# A nanobody against cilia- and flagella-associated protein 43

The surface our nanobody covers on cilia- and flagella-associated protein 43 is mostly loops, where leucines, a proline and a phenylalanine lie among charged and polar residues. Every structure and binding effect we discuss is computed by a prediction model, and none is measured in a laboratory.

Here is the target: MATNVPGEVVAFSDRRLKPIIYIYSFPSLTRKIKLKGDILLDYNLLCFSYCGTYLASYSSLPEFELALWNWEANVILCKKSNPGMDVSQMTFNPMNWRQMCLSSPSAVSVWTIERSNQEHHFRISRKMIYILCFTQLCTAGLRQATCTLGVRRVIF

And the starting nanobody: DVQLVESGGGSVQAGGSLRLSCAASGRDFSLYIAAWFRQAPGKEREFVVAIRVPGGLTSYADSVKGRFTISVDNAKDTVYLQMNSLKPEDTAVYYCAAAVYYYDTGRRYSYWGLGTQVTVSS

The predicted pose of the binder on its target:
């Protein structure tokens, strides 16, 4: 029973308008919490931070919204909407939950989660544009935080 | 890559109808989400309608509800917007947007069309 959230929970969204993210304990399948966001159609991507405290969600159409949750508190810490942002994969830096790697067909970007006056916000800290190929964001289980896309490696 | 090509724009009198088409082309994909946006001169791009292709769930902007209908022909990878009872305030460039699913990778990507002009005269 290996899960990303100290081995004990799973997250998924339902298939209705204004979908809800459900988090269940595993393997008991007891519902722990419902996360109600403001997106219309679908959470395309969900991932937990390696520490298990944070959940990232991405919705493409129509909002193009990246959101960071403290899921046990049922709180969105920050959101970023960027029409035209095309995210195919996302992951947290395994050594630092305040960094994320997002990939698209044409680029990889490193995003930093900053805190100011008890508010959080996303900031793009690095962007690398690749020659067109289909890219795959891999989280390596390395001690050094790395992101490998296609024939390139991005070091946080 | 998937390409989206809009067609069917043009000029009509208020109260008239137009049907927009958006043809998606590419290799080994399926449409997952389709949407229409519009942008009038000097305004921000605004949401018109979206459909979640599996399951057929739709959402319309209040300003077009009851007048506009989205549909998808999955066999042709084509998205339609039927626009009835058109008003001068519907004048805009209309953009098709789609999220697609690639069979070979299992990944989802979003694409925009180049837009088609709709002009409604009073």
């Amino acid at each position: 029973m290996a899960t990303n959230v100290p081995g004990e929970v799973v997250a998924f969204s339902d298939r209705r308008l204004k979908p809800i993210i459900y988090i269940y304990s595993f393997p008991s399948l007891t519902r722990k919490i419902k996360l109600k966001g403001d997106i219309l159609l679908d959470y395309n991507l969900l991932c937990f931070s390696y520490c298990g405290t944070y959940l990232a969600s991405y919705s493409s159409l129509p909002e193009f919204e990246l959101a960071l949750w403290n899921w046990e508190a049922n709180v969105i810490l920050c959101k970023k909407s960027n029409p035209g942002m095309d995210v195919s994969q996302m992951t947290f830096n395994p050594m630092n939950w305040r960094q994320m790697c997002l990939s698209s067909p044409s680029a990889v970007s490193v995003w930093t989660i900053e805190r100011s006056n008890q508010e959080h916000h996303f900031r793009i800290s690095r962007k690398m544009i690749y020659i067109l190929c289909f890219t795959q964001l891999c989280t390596a289980g390395l001690r050094q935080a790395t992101c490998t896309l296609g024939v390139r490696r991005v070091i946080f | 890559d998937v390409q989206l090509v809009e067609s069917g724009g043009g000029s009509v009198q208020a109260g008239g109808s137009l049907r927009l088409s958006c043809a998606a082309s590419g290799r080994d994909f399926s449409l997952y989400i389709a949407a229409w946006f519009r942008q009038a001169p000097g305004k921000e791009r605004e949401f018109v309608v979206a459909i979640r292709v599996p399951g057929g769930l739709t959402s319309y902007a209040d300003s077009v509800k009851g007048r506009f209908t989205i549909s998808v022909d999955n066999a042709k990878d084509t998205v339609y917007l039927q626009m009835n009872s058109l008003k001068p305030e519907d004048t805009a460039v209309y953009y098709c947007a789609a999220a697609v699913y690639y069979y070979d990778t299992g990944r989802r990507y979003s694409y925009w069309g180049l837009g088609t002009q709709v002009t409604v005269s009073s």

Numbering runs sequentially along each chain, without an antibody scheme. At the outset, the binder's framework residues F37, F47 and W112 cover target L40, L61, P62 and F64, while its Y32, R52 and R108 converge on target D42. Each candidate adds swaps to the running best and is compared with it.

## Around the target's two aspartates

We begin in CDR3 with R108K + S110D, which ranks worse than the start. Binder R108 had a salt bridge to target D42, and the backbone of S110 a hydrogen bond to target D86. An aspartate might repel D86, but the candidate has no reliable predicted placement in which to check that.

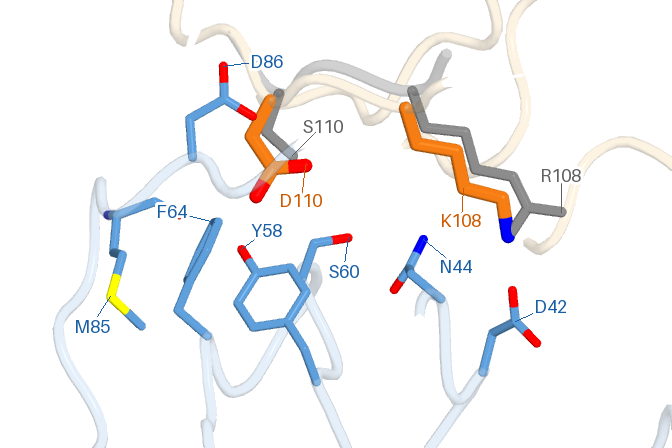
R108K + S110D laid onto the earlier pose near target D42 and D86, with old side chains gray, new ones orange and target residues blue. These views use one predicted model apiece and draw its polar contacts as dashes; the text goes by what most predictions agree on, which may be fewer bonds.

Next is I33K + L57G + Y109S, one swap per CDR, and it far outperforms the start in silico. Binder I33 offered only nonpolar contact with target L41 and L61. Lysine keeps that contact, adds a salt bridge to D42, and hydrogen-bonds to N44, S60 and the L61 backbone. Its hydrocarbon stem and charged tip seem to suit this mixed site.

Meanwhile, binder G57 largely lets go of target R16 and L17, and S109 trades contact with target S88 and P105 for a hydrogen bond to D86. The pose also moves, so we cannot apportion credit. All three swaps enter the running best.

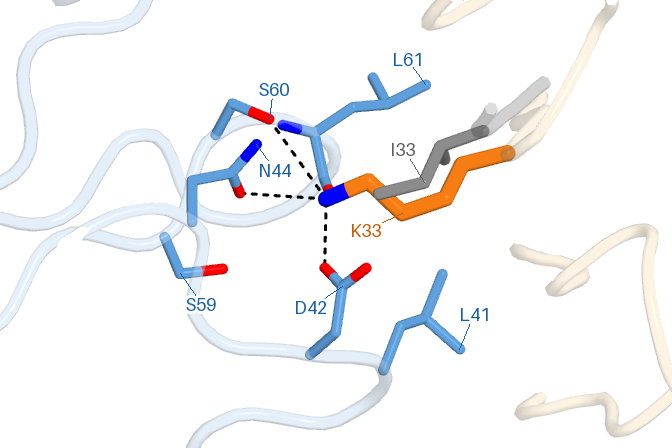
I33K among target L41, D42, N44, S60 and L61.

A35G + A99P, in CDR1 and CDR3, scores below the running best. Both alanines rested against target L61. Glycine gives that up, while proline touches L61 and L41. The binder repositions, and its K33 loses the hydrogen bonds to target N44, S60 and L61, perhaps a greater cost than its new contacts with R16 and L17 repay.

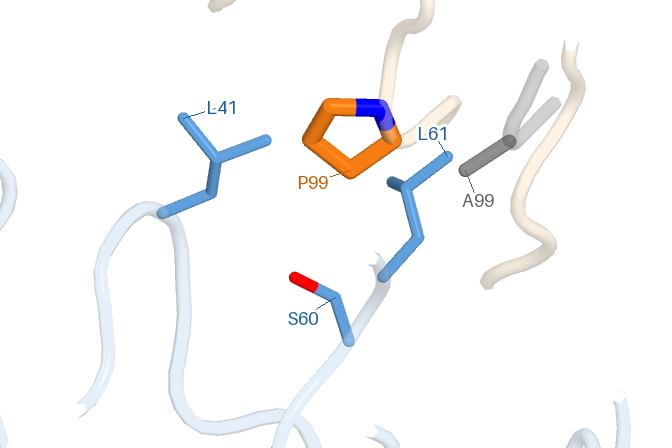
A99P beside target L41, S60 and L61.

## CDR1 and CDR2 along the target's L40–D42 loop

With Y32H + R52Y, the design underperforms in silico. In CDR1, position 32 switches its hydrogen bond from target N44 to D42. In CDR2, arginine bonded to the backbones of target R15 and L41, whereas tyrosine bonds only to R15. Arginine's several donors may bridge these loops better.

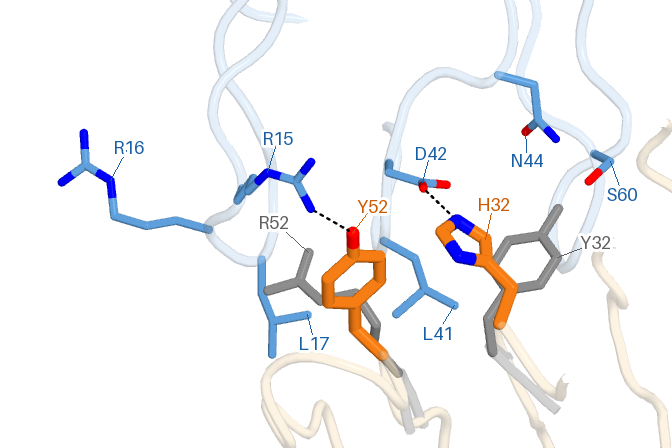
Y32H + R52Y near target R15, L41, D42 and N44.

Staying in CDR2, I51V + S59Y ranks about level, so the running best stands. Either side chain at 51 merely grazes target L41. Tyrosine at binder position 59 keeps the contact with target L40 and adds K18, but extra contact brings no evident gain here.

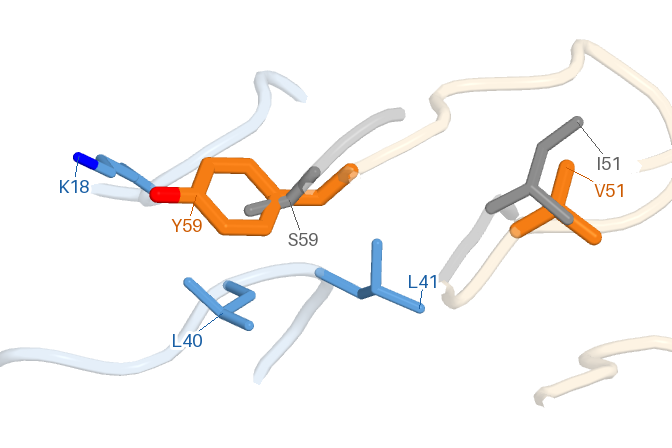
I51V + S59Y with target K18, L40 and L41.

K33I + G57L restores two starting residues and scores far below the running best. Isoleucine retains only target L41, losing the lysine's salt bridge and hydrogen bonds as the pose shifts. Leucine at 57, like glycine, hardly reaches target L17. Since binder S109 is still present, it cannot sustain the earlier gain alone, and the contacts suggest K33 as the main contributor.

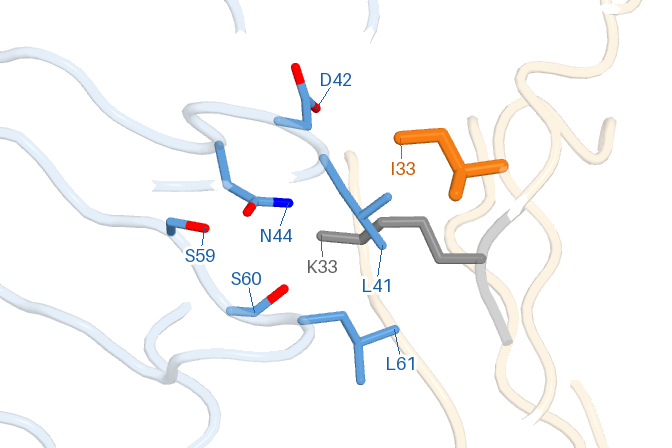
K33I facing target L41, D42, N44, S60 and L61.

## The face over target L61 and F64

Now take A97Y + S109A in CDR3, which ranks far worse. Binder A97 lay against target L61, and S109 hydrogen-bonded to D86. Tyrosine may be too bulky for the space beside L61, though without a dependable pose that remains a guess.

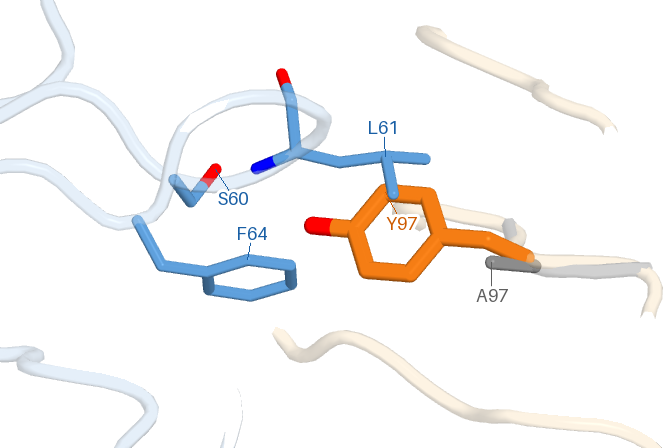
A97Y laid onto the earlier pose beside target S60, L61 and F64.

A34M + A35Y + T58M, across CDR1 and CDR2, underperforms heavily in silico. Binder A34 and T58 only skimmed target L61 and L17 respectively, while A35 sat directly against L61. The new contacts are too uncertain to read, but crowding by the tyrosine is plausible.

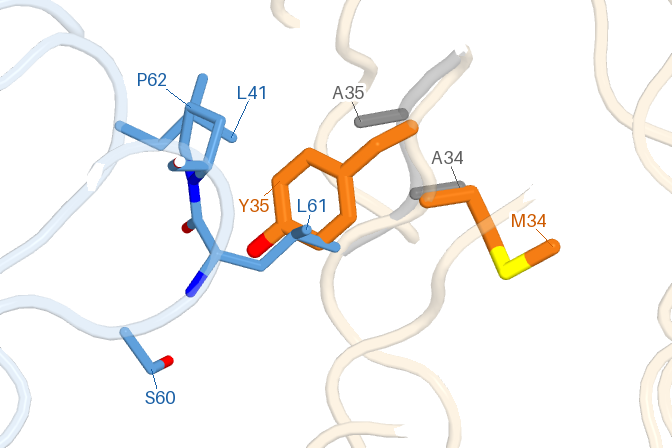
A34M + A35Y laid onto the earlier pose near target L41, L61 and P62.

For K33A + S110W, the result is far below the running best. Tryptophan spreads over target S60, F64, G84 and D86 and hydrogen-bonds to S60, but the backbone bond to D86 disappears. Alanine at 33 touches only target L41 and cannot replace lysine's polar contacts. The binder shifts, and either swap could be responsible.

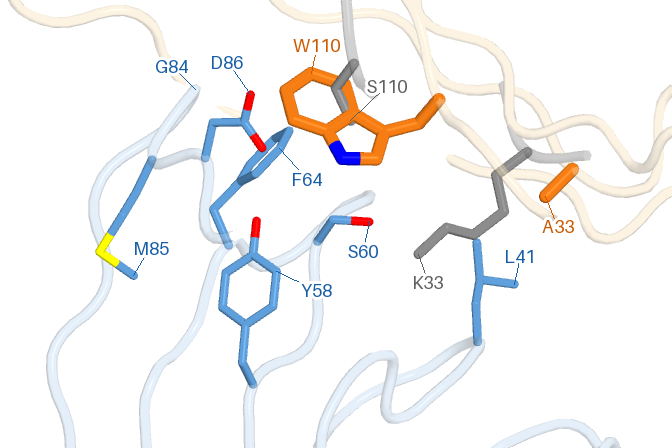
K33A + S110W with target L41, S60, F64, G84 and D86.

A34V + A35Y + A97L ranks far worse. All three alanines lay at or near target L61, and enlarging them together leaves no trustworthy pose. This supports the inference that small binder side chains leave room for the target's leucine.

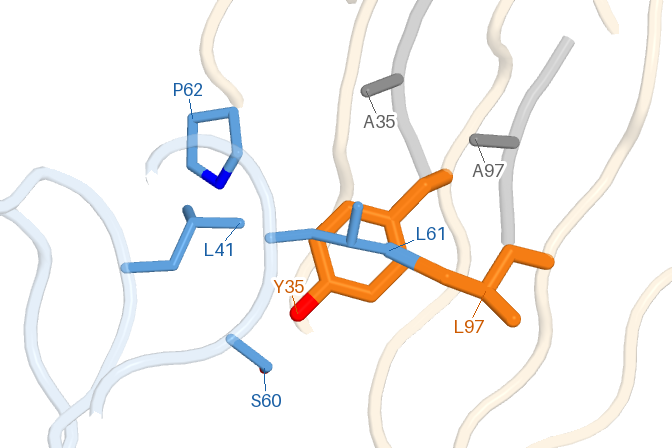
A35Y + A97L around target L41, S60, L61 and P62.

## From target D42 across S60 to D86

Y32L + S109K scores about the same as the running best and is not kept. Leucine drops the tyrosine's hydrogen bond to target N44, and lysine only brushes D86, where serine had a bond. Binder S110 gains a bond to D86, which may compensate. Neither original bond looks indispensable.

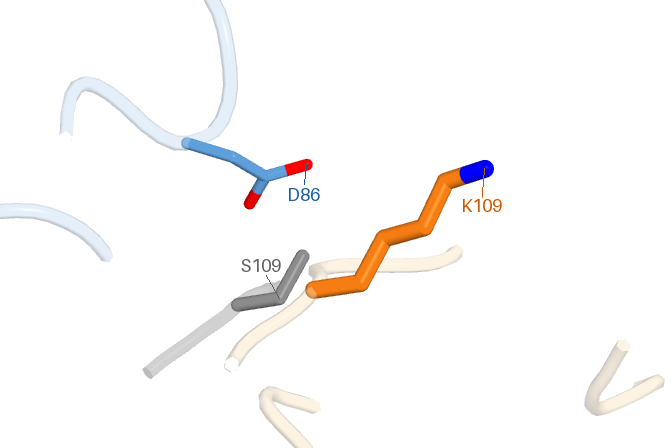
S109K next to target D86.

Y32H + A50T + R52H underperforms by a wide margin in silico. Threonine in CDR2 adds target L40 to the alanine's contacts with L41 and P62. However, neither histidine keeps its predecessor's hydrogen bonds, and binder K33 loses its bond to target N44 as the pose changes. Both candidates replacing R52 fall behind, but both also carry Y32H, so we cannot separate the two.

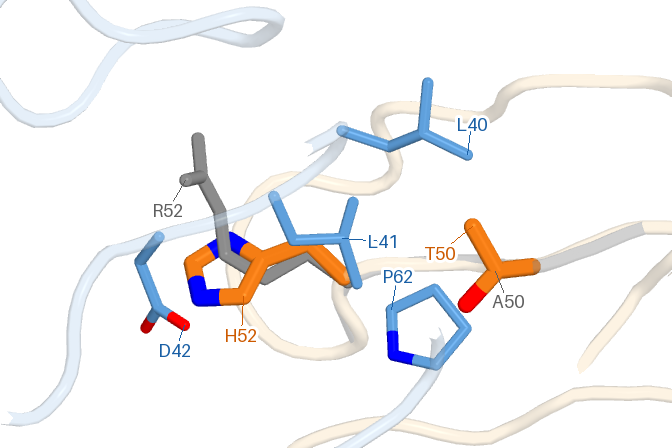
A50T + R52H near target L40, L41, D42 and P62, with the old binder laid onto the new pose.

With T58R + S110F, the design ranks far worse. Binder position 58 stays at the fringe of target L17. Phenylalanine lies across target F64, G84, M85 and D86, but the hydrogen bonds from binder positions 109 and 110 to D86 vanish, as does the contact of A99 with target L61. A ring may be a poor substitute for that polar attachment.

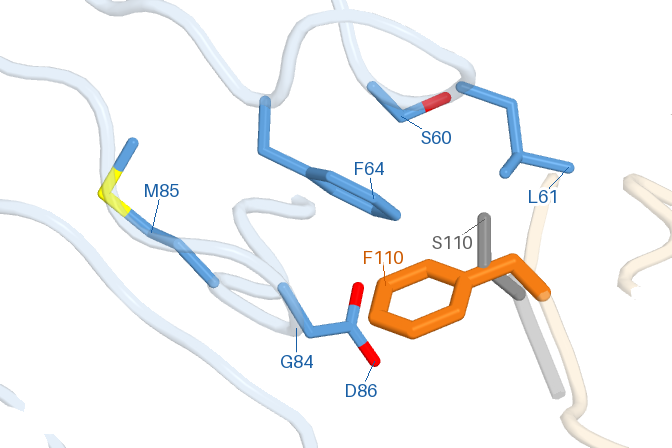
S110F against target F64, G84, M85 and D86.

T58A + A99E scores above the running best and takes its place. Alanine at 58 is as marginal to target L17 as threonine was. In CDR3, glutamate keeps the contact with target L61 and adds a hydrogen bond to S60, while binder R108 regains its salt bridge to D42.

There are apparent costs: E99 sits near the like-charged target D86, binder S109 loses its bond there, and K33 lies less snugly against target D42. The new polar contacts presumably outweigh these, although neither swap is tested alone.

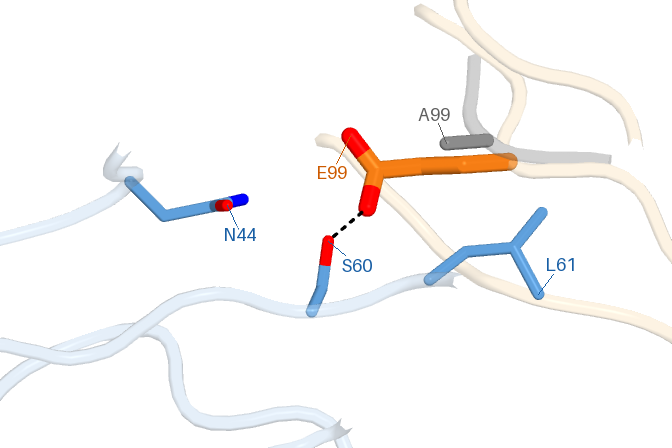
A99E with target N44, S60 and L61.

Against this running best, I51L + S109N ranks far worse. Before and after, binder position 51 has only a glancing contact with target L41, and position 109 with D86. The contacts do not explain the drop.

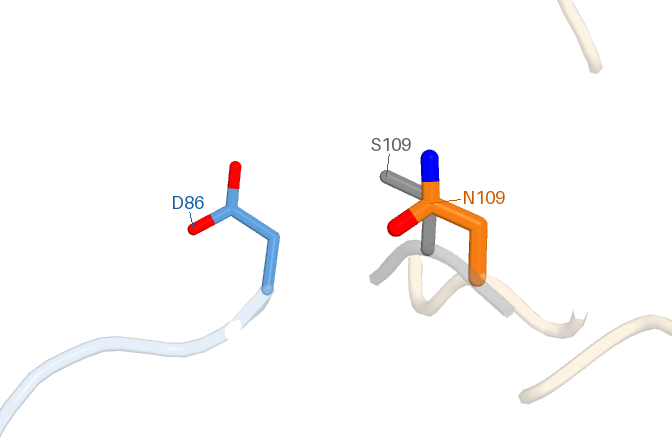
S109N beside target D86.

## The interface as a whole

The best design overall carries I33K + L57G + T58A + A99E + Y109S. It far outperforms the start in silico, and its interface is predicted with moderate confidence.

Its sequence is: DVQLVESGGGSVQAGGSLRLSCAASGRDFSLYKAAWFRQAPGKEREFVVAIRVPGGGASYADSVKGRFTISVDNAKDTVYLQMNSLKPEDTAVYYCAAEVYYYDTGRRSSYWGLGTQVTVSS

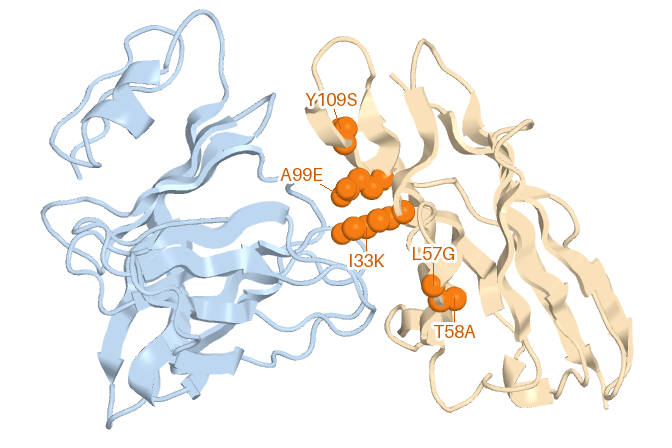
The final complex, with the target pale blue, the binder pale orange and side chains that differ from the start as orange spheres.

So what does this target want? The predictions favor a nonpolar cover for its L40, L41, L61, P62 and F64, supplied by the binder's aromatic F37, F47 and W112 and its small A35, A50 and A97. Beside that cover, they favor long side chains with polar tips: binder K33 reaching target D42, N44, S60 and the L61 backbone, R52 bridging the backbones of target R15 and L41, E99 meeting target S60, and R108 pairing with D42. A small serine at binder position 110 touches target F64 while bonding to D86.

Because the swaps come in groups, advice on any one position is an inference. With that caution, the predictions argue against bulk at binder positions 35 and 97, aromatic or acidic residues at 110, and giving up K33 or R52. They favor leaving room for the target's L61 while satisfying the polar groups around it.